The target is a GyrI-like domain-containing protein from Bacillaceae.

Target sequence: MEIIKLEPFCIVGMKVVCDWRGLSVEMPKAWEEIRNRVMEIENLESNEFYDICLRVQGEEFTQLVGCRVFEINDVPPGMTGVLIPAASYAYFHHLRPENEIADSFGKLHGWVKEQGYTVDPTDFKIQKSSHPQEDGHHLYLRIQNI

Starting antibody Fv, numbered sequentially along each chain: VH: QVQLQESGPGLVKPSETLSLTCTVSGGSIDGFFFAWGWIRQPPGKGLEWIGSIIFSDLPAYNPSLKSRVTISVDTSKNQFSLKMNSMTAADTAVYYCARDNDLWFTSPIPGSPGQFDYWGQGTLVTVSS VL: QSALTQPPSVSGAPGQRVAISCTGSSASIGERSPVHWYQQLPRTAPKLLIYGAKYRNSGVPDRFSGSQSGTSASLVITGLQPEDEADYFCQSLDSSNSDDVFGTGTKVTVL

Predicted structure:
Amino acid sequence: MEIIKLEPFCIVGMKVVCDWRGLSVEMPKAWEEIRNRVMEIENLESNEFYDICLRVQGEEFTQLVGCRVFEINDVPPGMTGVLIPAASYAYFHHLRPENEIADSFGKLHGWVKEQGYTVDPTDFKIQKSSHPQEDGHHLYLRIQNI
Amino acid sequence: QVQLQESGPGLVKPSETLSLTCTVSGGSIDGFFFAWGWIRQPPGKGLEWIGSIIFSDLPAYNPSLKSRVTISVDTSKNQFSLKMNSMTAADTAVYYCARDNDLWFTSPIPGSPGQFDYWGQGTLVTVSS
Amino acid sequence: QSALTQPPSVSGAPGQRVAISCTGSSASIGERSPVHWYQQLPRTAPKLLIYGAKYRNSGVPDRFSGSQSGTSASLVITGLQPEDEADYFCQSLDSSNSDDVFGTGTKVTVL
């Protein structure tokens, strides 16, 4: 586990806005759609999928599932292009089965507290997954008060 | 490993309120990627989801029970709780608490929403005069 | 609330194959609503067996397998063992209302 700084990057994908329970219904739809429509995205930097919590405001979650692009030009209908600003993250490379990813995030969160930091409650997660999933999952928790 | 344990009364009178607590050990309820659920099982019958809650005290309820159910979380005690009003004999059941491991955040697999991966041992609640 | 439908019981001799069906609606079973399976031994809590229609939970023997097609799912046990005698429940998330729904349960008997 380590702290890293990510430079700004661009994502194009499906945006989801709902409460936490609605995410259980809407996120599978968004994942299905982005997998079927990835070929429409121009300027793809890689074939890796990102799941990003863009914002939490009260009961409302704003999520983005998408792919990294070199620049945002022509965004396909129904997709969103977003610039992710530079920030510092706690990072862990998860190599175990997918059903253990939430446990790894929990351990990473505990580690952040041990380092004397806190997770940013307003955009607290980036997850990068290889496609196909040969290199596991890269887990990022945005940290505050750096 | 994560362990869940239900606690509360085993006997409730008709029309009264059931109050149960689930204590979580070996892991934090303040985890960002889990929900915490209540499920019941009448004797010799199937399982019924009552409701779930996340760490920020935001519950979701089974619509058929919503009018009489309250679920809350106390992160300082690593606990979450169930209150169910207006108990009847039909509410006699084993009550389980469980952790919902929600894969929708973490998997490119289509339609992989959460599943209950850790369960408490259950507590029998009897509604009787 | 609508339950997922399962046969009340199935049986087999040791070493045989049994299959348990789980039937729902287009809202309760589908690619966006995969089925999970639980084993409940007598007088114990349910234990997660299969998640995401087909993935075995940690420590589950490979004689247990899951599949899903249309609005139905199946749990198959090959090489049936005496310790597999239990109740088995399916569960999914109903995509129309975000409810967790359980199946009616199937008792597996080892003859």

All structures and binding effects described here are predicted by computation, and none has been measured in the laboratory.

## Variant 1: heavy I54L and P108S

Heavy Ile54 rests against target Trp20, while heavy Pro108 meets target Trp31 and hydrogen-bonds through its backbone to Arg35. With these swaps, predicted affinity holds steady, and the starting design is retained. Leu54 adds target Phe61, but Ser108 loses Trp31 and heavy Ser107 loses its bond to target Glu98, so gains and losses may cancel.

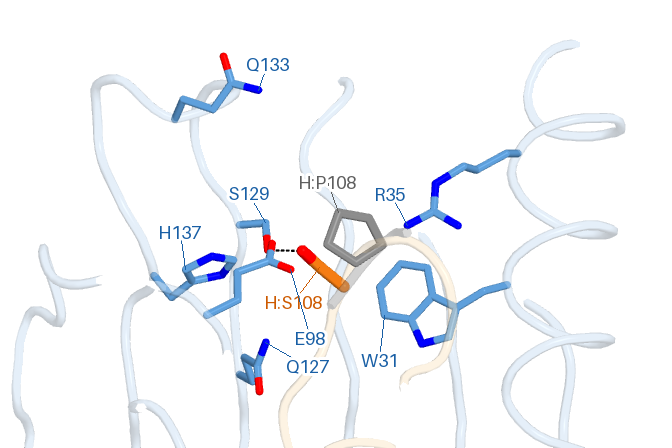
Heavy P108S near target Trp31, Arg35 and Glu98, with the old side chain gray, the new one orange and the target blue. Here and below, any dashes link polar atoms that lie close in one sampled model; some don't hold up in repeat predictions, and the text doesn't count them.

## Variant 2: heavy I53L and light L93D

Heavy Ile53 only grazes target Trp20, and light Leu93 lies against target Ser24. Relative to the starting design, the pair seems to strongly disfavor complex formation in the model and is dropped. No reliable binding pose emerges, so contacts cannot explain the loss.

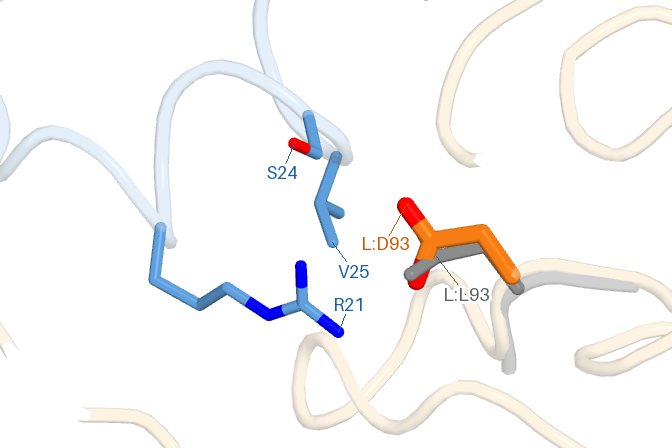
Light L93D, laid onto the earlier design's pose, near target Arg21, Ser24 and Val25.

## Variant 3: heavy D30Y and I53M

Heavy Asp30 forms a salt bridge with target Lys113, and heavy Ile53 sits at the edge of target Trp20. The computed outcome is sharply negative for binding, and the starting design stays. The pose is again uncertain. Tyrosine cannot form the salt bridge, but this variant and the previous one both replace Ile53, which may support the shape of its loop.

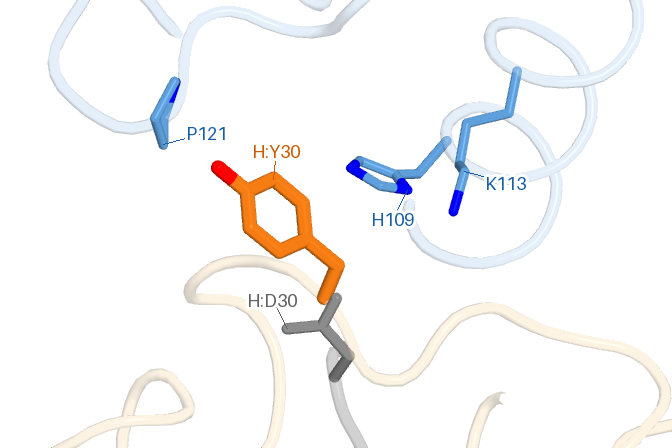
Heavy D30Y near target His109, Lys113 and Pro121.

## Variant 4: heavy D30E and light R32Y

Heavy Asp30 pairs with target Lys113, while light Arg32 lies across target Pro28 and Lys29 and forms a salt bridge with Glu32. Under these swaps, the interface is expected to become stronger, and this becomes the best design so far. Heavy Glu30 preserves its salt bridge. Light Tyr32 covers all three of arginine's partners and hydrogen-bonds to target Glu32, perhaps helping by removing a positive charge beside Lys29. Either swap could be responsible, and several heavy-chain contacts also rearrange.

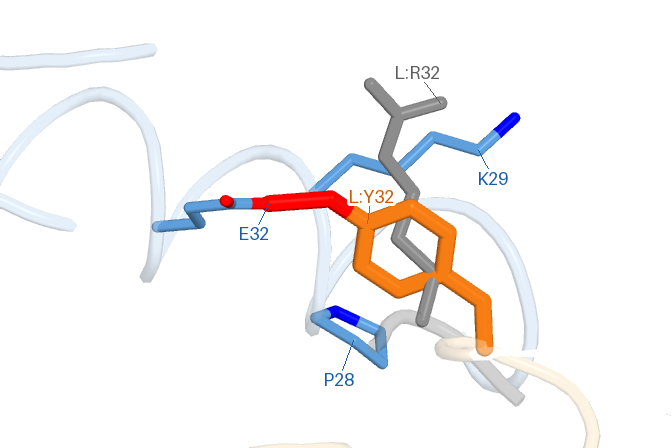
Light R32Y beside target Pro28, Lys29 and Glu32.

## Variant 5: heavy F105S and light L93D

Heavy Phe105 now only brushes target Asp51, and light Leu93 still meets target Ser24. With this pair, predicted affinity falls, and neither swap is kept. Ser105 remains marginal. Asp93 gains a salt bridge to target Arg21 and a hydrogen bond to Ser24, while heavy Asp102 loses its own bond to that serine. Removing two hydrophobic side chains may cost more than the polar contacts repay.

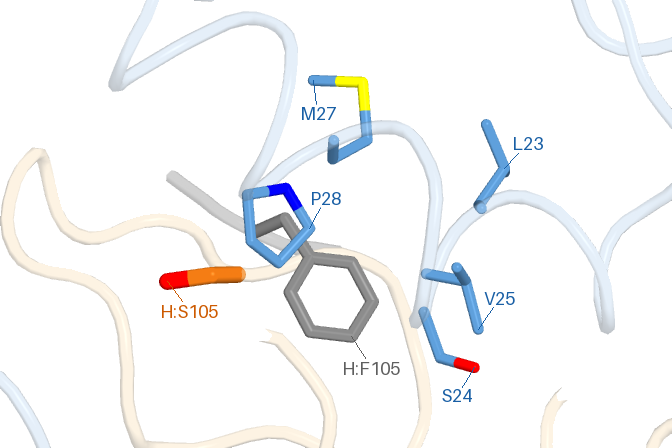
Heavy F105S near target Leu23, Ser24 and Met27.

## Variant 6: heavy F32Y and light Y51H

Heavy Phe32 sits against target Val56 and Phe61, and framework residue light Tyr51 touches and hydrogen-bonds to target Asn99. Relative to the best design so far, the swaps seem to leave modelled complex formation unaffected and are set aside. Heavy Tyr32 keeps both partners, and light His51 stays against Asn99 without the hydrogen bond. Retaining a ring at each site probably preserves most of the fit.

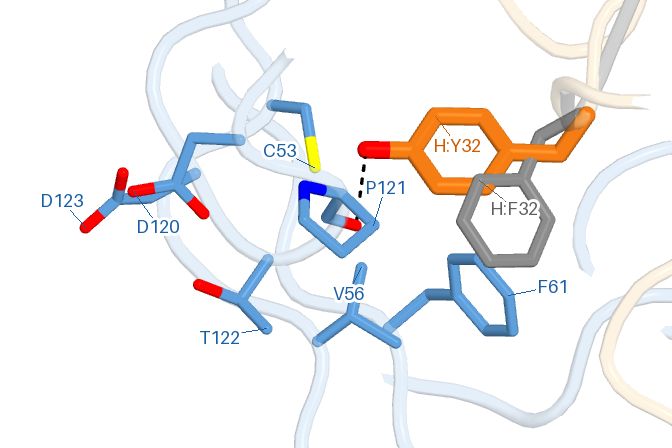
Heavy F32Y near target Val56, Phe61 and Pro121.

## Variant 7: heavy F33Y and P108S

Heavy Phe33 nestles among target Ala102, Phe105, Gly106, His109 and Leu141, whereas heavy Pro108 now only skims target Arg35, Glu98 and His137. The computed outcome is positive for binding, and both swaps carry forward. Tyr33 trades target Ala102 for Lys125 and hydrogen-bonds to His109, while Ser108 hydrogen-bonds to Glu98. Each new hydroxyl plausibly finds a polar partner. P108S also appeared in the neutral first variant, but the different background prevents crediting Tyr33 alone.

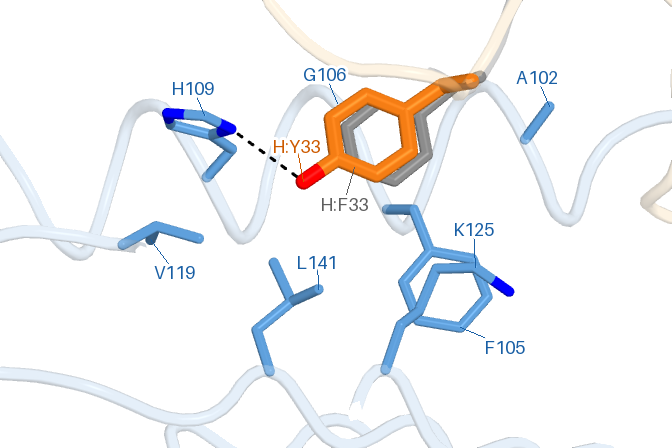
Heavy F33Y among target Phe105, Gly106, His109 and Leu141.

## Variant 8: heavy S107D and light S98F

Heavy Ser107 has slight contact with target Trp31 and Arg35. Light Ser98 touches target Arg21 and bonds to it through the backbone. Under these swaps, the predicted interface becomes neither stronger nor weaker, and they are not adopted. Asp107 forms a salt bridge with target Arg35 and hydrogen bonds to Ser129 and His137, while light Phe98 adds target Gly22 and Val25. Repulsion between Asp107 and target Glu98 may offset these gains.

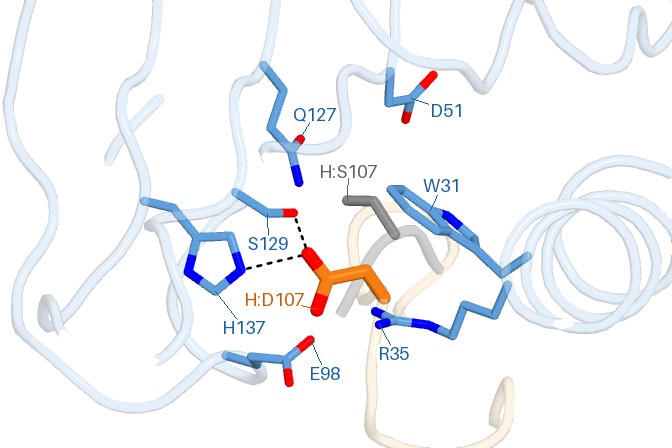
Heavy S107D near target Arg35, Glu98, Ser129 and His137.

## Variant 9: heavy T106S and S107P

Both residues sit loosely in CDR-H3, Thr106 near target Met27, Pro28 and Trp31, and Ser107 near target Trp31 and Arg35. With these swaps, predicted affinity rises, giving a new best design so far. Ser106 meets target Glu98 and hydrogen-bonds to its backbone. Pro107 fits against target Trp31, Glu98 and His137, with a backbone bond to Arg35. Proline may stiffen the loop and fill this site without adding charge, though the two contributions cannot be separated.

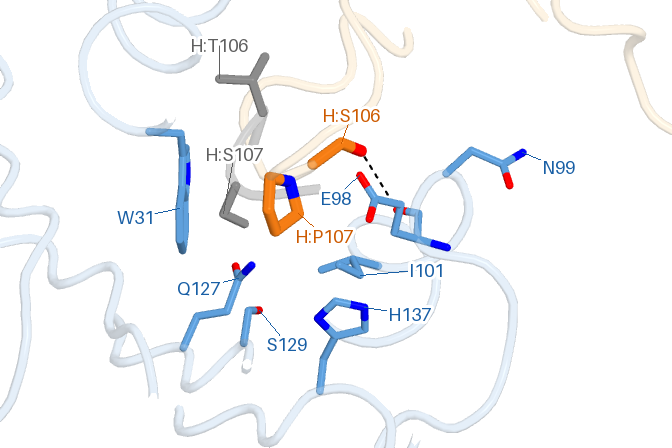
Heavy T106S and S107P near target Trp31, Glu98 and His137.

## Variant 10: heavy Y33F and P107S

These swaps restore two starting residues. Heavy Tyr33 hydrogen-bonds to target His109, and heavy Pro107 contacts target Trp31, Glu98 and His137. Relative to the best design so far, the reversal seems to strongly disfavor computed complex formation and is discarded. Phe33 keeps most neighbors but loses the hydrogen bond, and Ser107 retains only the backbone bond to target Arg35. The hydroxyl, the proline ring or both probably matter considerably.

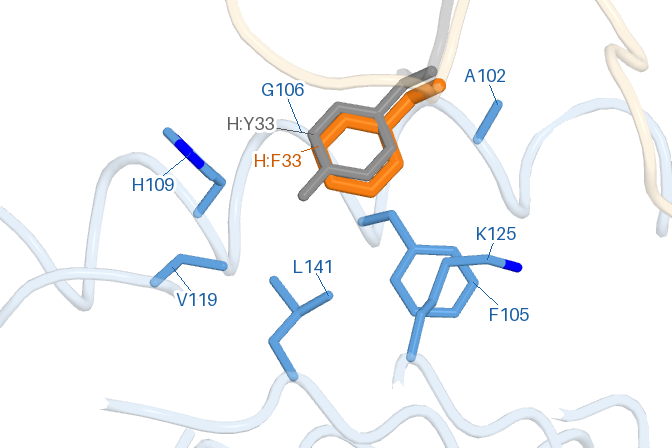
Heavy Y33F near target Phe105, His109 and Leu141.

## Variant 11: heavy W104D and light Y32D

Heavy Trp104 spans target Leu23, Ser24, Gln63, Phe124 and Lys125. Light Tyr32 covers target Pro28 and Lys29 and bonds to Glu32. The computed outcome is negative for binding, so both rings stay. Asp104 makes no stable contact, and light Asp32 leaves target Pro28 and brings negative charge close to Glu32. Lost surface contact and repulsion are both likely costs.

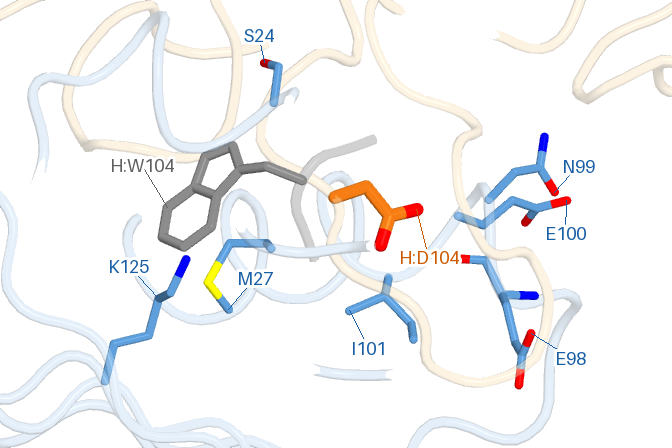
Heavy W104D near target Ser24, Met27 and Lys125.

## Variant 12: heavy L58E and N101S

Heavy Leu58 lies against target Trp20 and Glu59, with a backbone bond to Trp20, while heavy Asn101 hardly reaches target Asn99 and Ala102. Under these swaps, the interface is predicted to weaken, and the variant is dropped. Glu58 loses Trp20 and only grazes Glu59, Ser101 has no lasting contact, and heavy Ala60 loses target Trp20 and Arg21. An acid probably suits this aromatic and acidic patch poorly.

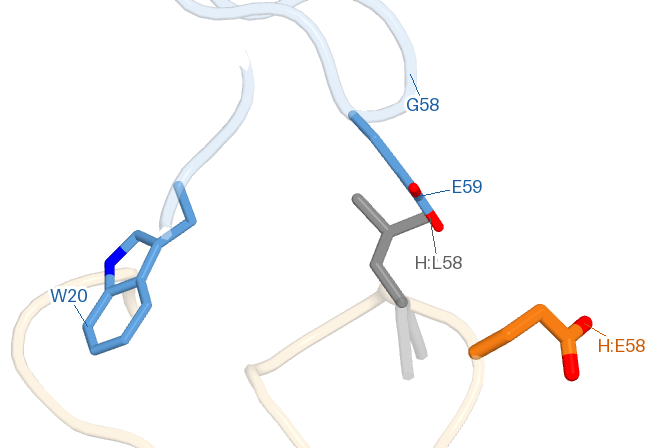
Heavy L58E beside target Trp20, Gly58 and Glu59.

## Variant 13: heavy F32N and I54L

Heavy Phe32 contacts target Val56, Phe61, Pro121 and Phe124, and heavy Ile54 contacts target Trp20. With this pair, predicted affinity holds steady, and the best design so far is unchanged. Asn32 keeps Phe61 and hydrogen-bonds to target Asp123, while Leu54 again reaches Phe61. These new contacts may compensate for the missing ring.

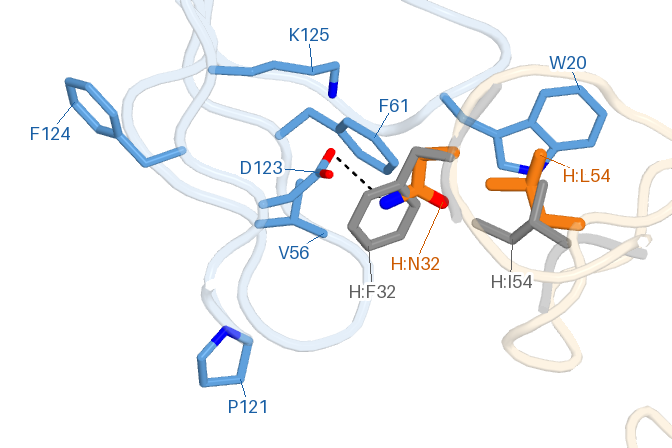
Heavy F32N and I54L near target Trp20, Phe61 and Asp123.

## Variant 14: heavy S106G and light Y32N

Heavy Ser106 bonds to the backbone of target Glu98, and light Tyr32 engages target Pro28, Lys29 and Glu32. Relative to the best design so far, the swaps seem to disfavor modelled complex formation and are not kept. Gly106 makes only faint contacts, and light Asn32 retains just Pro28. Each loses a hydrogen bond, and glycine may also loosen the loop.

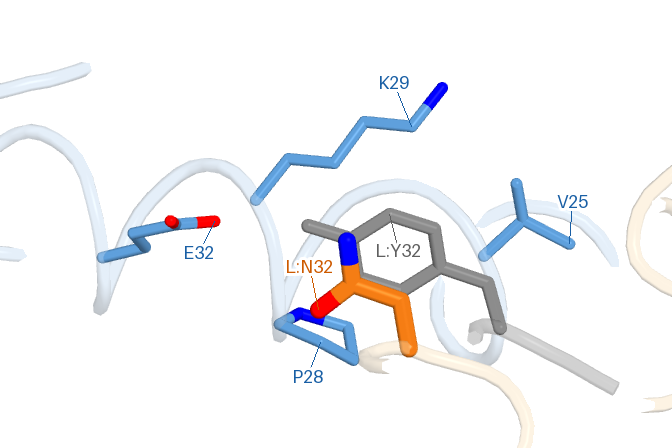
Light Y32N near target Pro28, Lys29 and Glu32.

## Variant 15: heavy N101T and light Y32T

Heavy Asn101 sits at the fringe of target Asn99 and Ala102, while light Tyr32 reaches from target Pro28 to Glu32. The computed outcome is negative for binding, and neither swap carries forward. Thr101 has no persistent contact, and light Thr32 only brushes target Lys29. All three smaller replacements for light Tyr32 accompany predicted losses, suggesting that its reach matters, although each comes with a second swap.

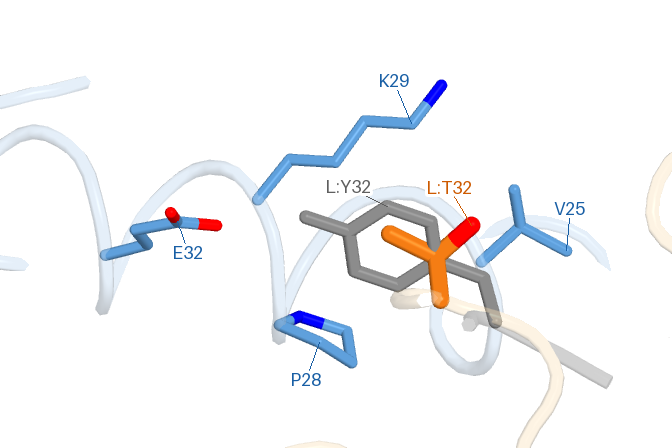
Light Y32T near target Pro28, Lys29 and Glu32.

## Variant 16: heavy F32L and Y33R

Heavy Phe32 occupies the patch around target Phe61, and heavy Tyr33 lies among target Phe105, Gly106, His109, Phe124 and Leu141. Under these swaps, the interface is expected to become much weaker, and both are rejected. Leu32 contacts target Phe61 and Lys125. Arg33 gains a salt bridge to target Asp51 and a hydrogen bond to Gln127, but keeps only Phe105 of its former neighbors. Since heavy position 32 tolerated asparagine, arginine in a largely hydrophobic pocket is the likelier cause.

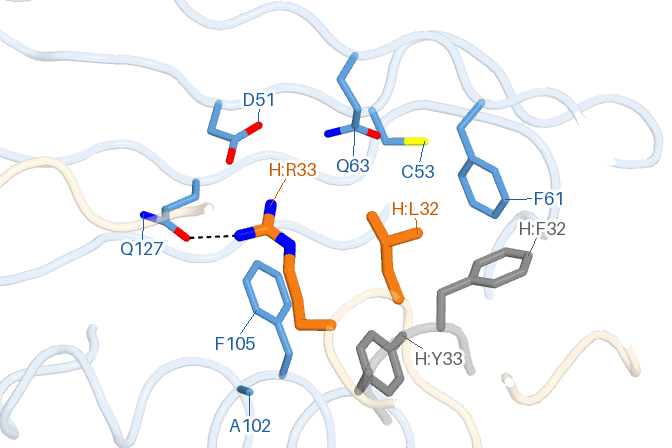
Heavy F32L and Y33R near target Asp51, Phe61, Phe105 and Gln127.

## Variant 17: heavy R99L and P113K

Heavy Arg99 forms a salt bridge with target Asp103, and heavy Pro113 rests against target Arg21. With these swaps, predicted affinity falls steeply, and the variant is discarded. Leu99 has no stable contact, heavy Lys113 only skims target Ser24, and heavy Ile109 loses its hold on target Glu98. The missing salt bridge and a disturbed CDR-H3 could both contribute.

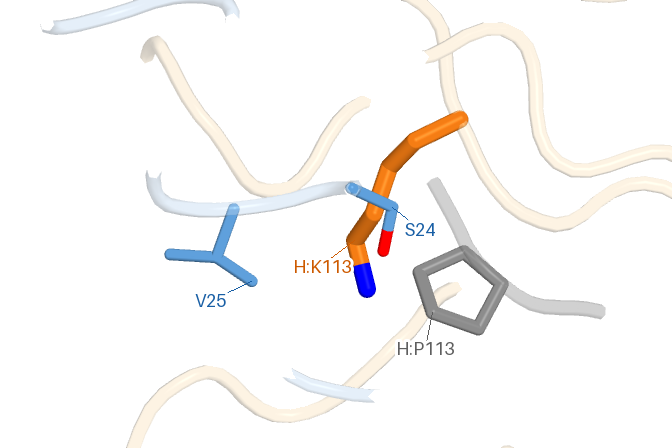
Heavy P113K near target Ser24 and Val25, with the old binder laid onto the new pose.

## The final design and the target's preferences

The best design overall is variant 9, which carries heavy D30E, F33Y, T106S, S107P and P108S together with light R32Y. It is predicted to bind far better than the starting design, with a confidently modelled interface.

Final sequence: VH: QVQLQESGPGLVKPSETLSLTCTVSGGSIEGFYFAWGWIRQPPGKGLEWIGSIIFSDLPAYNPSLKSRVTISVDTSKNQFSLKMNSMTAADTAVYYCARDNDLWFSPSIPGSPGQFDYWGQGTLVTVSS VL: QSALTQPPSVSGAPGQRVAISCTGSSASIGEYSPVHWYQQLPRTAPKLLIYGAKYRNSGVPDRFSGSQSGTSASLVITGLQPEDEADYFCQSLDSSNSDDVFGTGTKVTVL

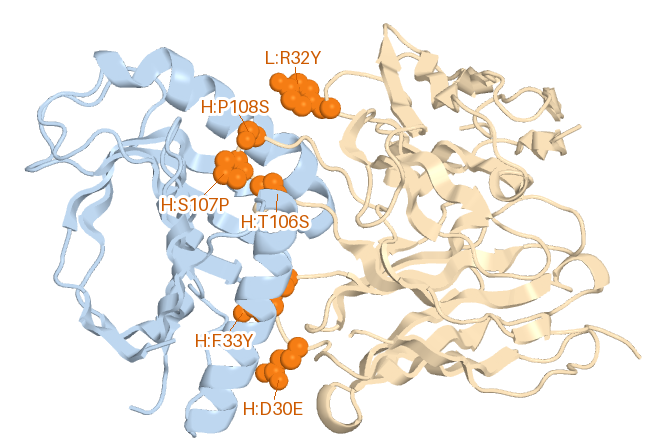
The final complex, with the target pale blue, the binder pale orange and side chains that differ from the start as orange spheres.

Because the swaps come in pairs, preferences at single positions remain inferences. The predictions favor tyrosine at heavy 33, filling the pocket by target Phe105 and bonding to His109, and at light 32, covering target Pro28 and Lys29 and bonding to Glu32. In CDR-H3 they favor the large rings of Trp104 and Phe105, followed by Ser106, Pro107 and Ser108, which fit around target Trp31 and Glu98. Target Trp20 appears to want hydrophobic neighbors such as heavy Leu58, and the salt bridges from heavy Glu30 to target Lys113 and heavy Arg99 to target Asp103 seem worth keeping.

Heavy 32 and 54 appear more tolerant. The predictions argue against replacing heavy Ile53, shrinking light Tyr32, placing acids beside target Glu32 or Glu59, and giving up well-fitted hydrophobic side chains for charged ones, even when a new salt bridge forms.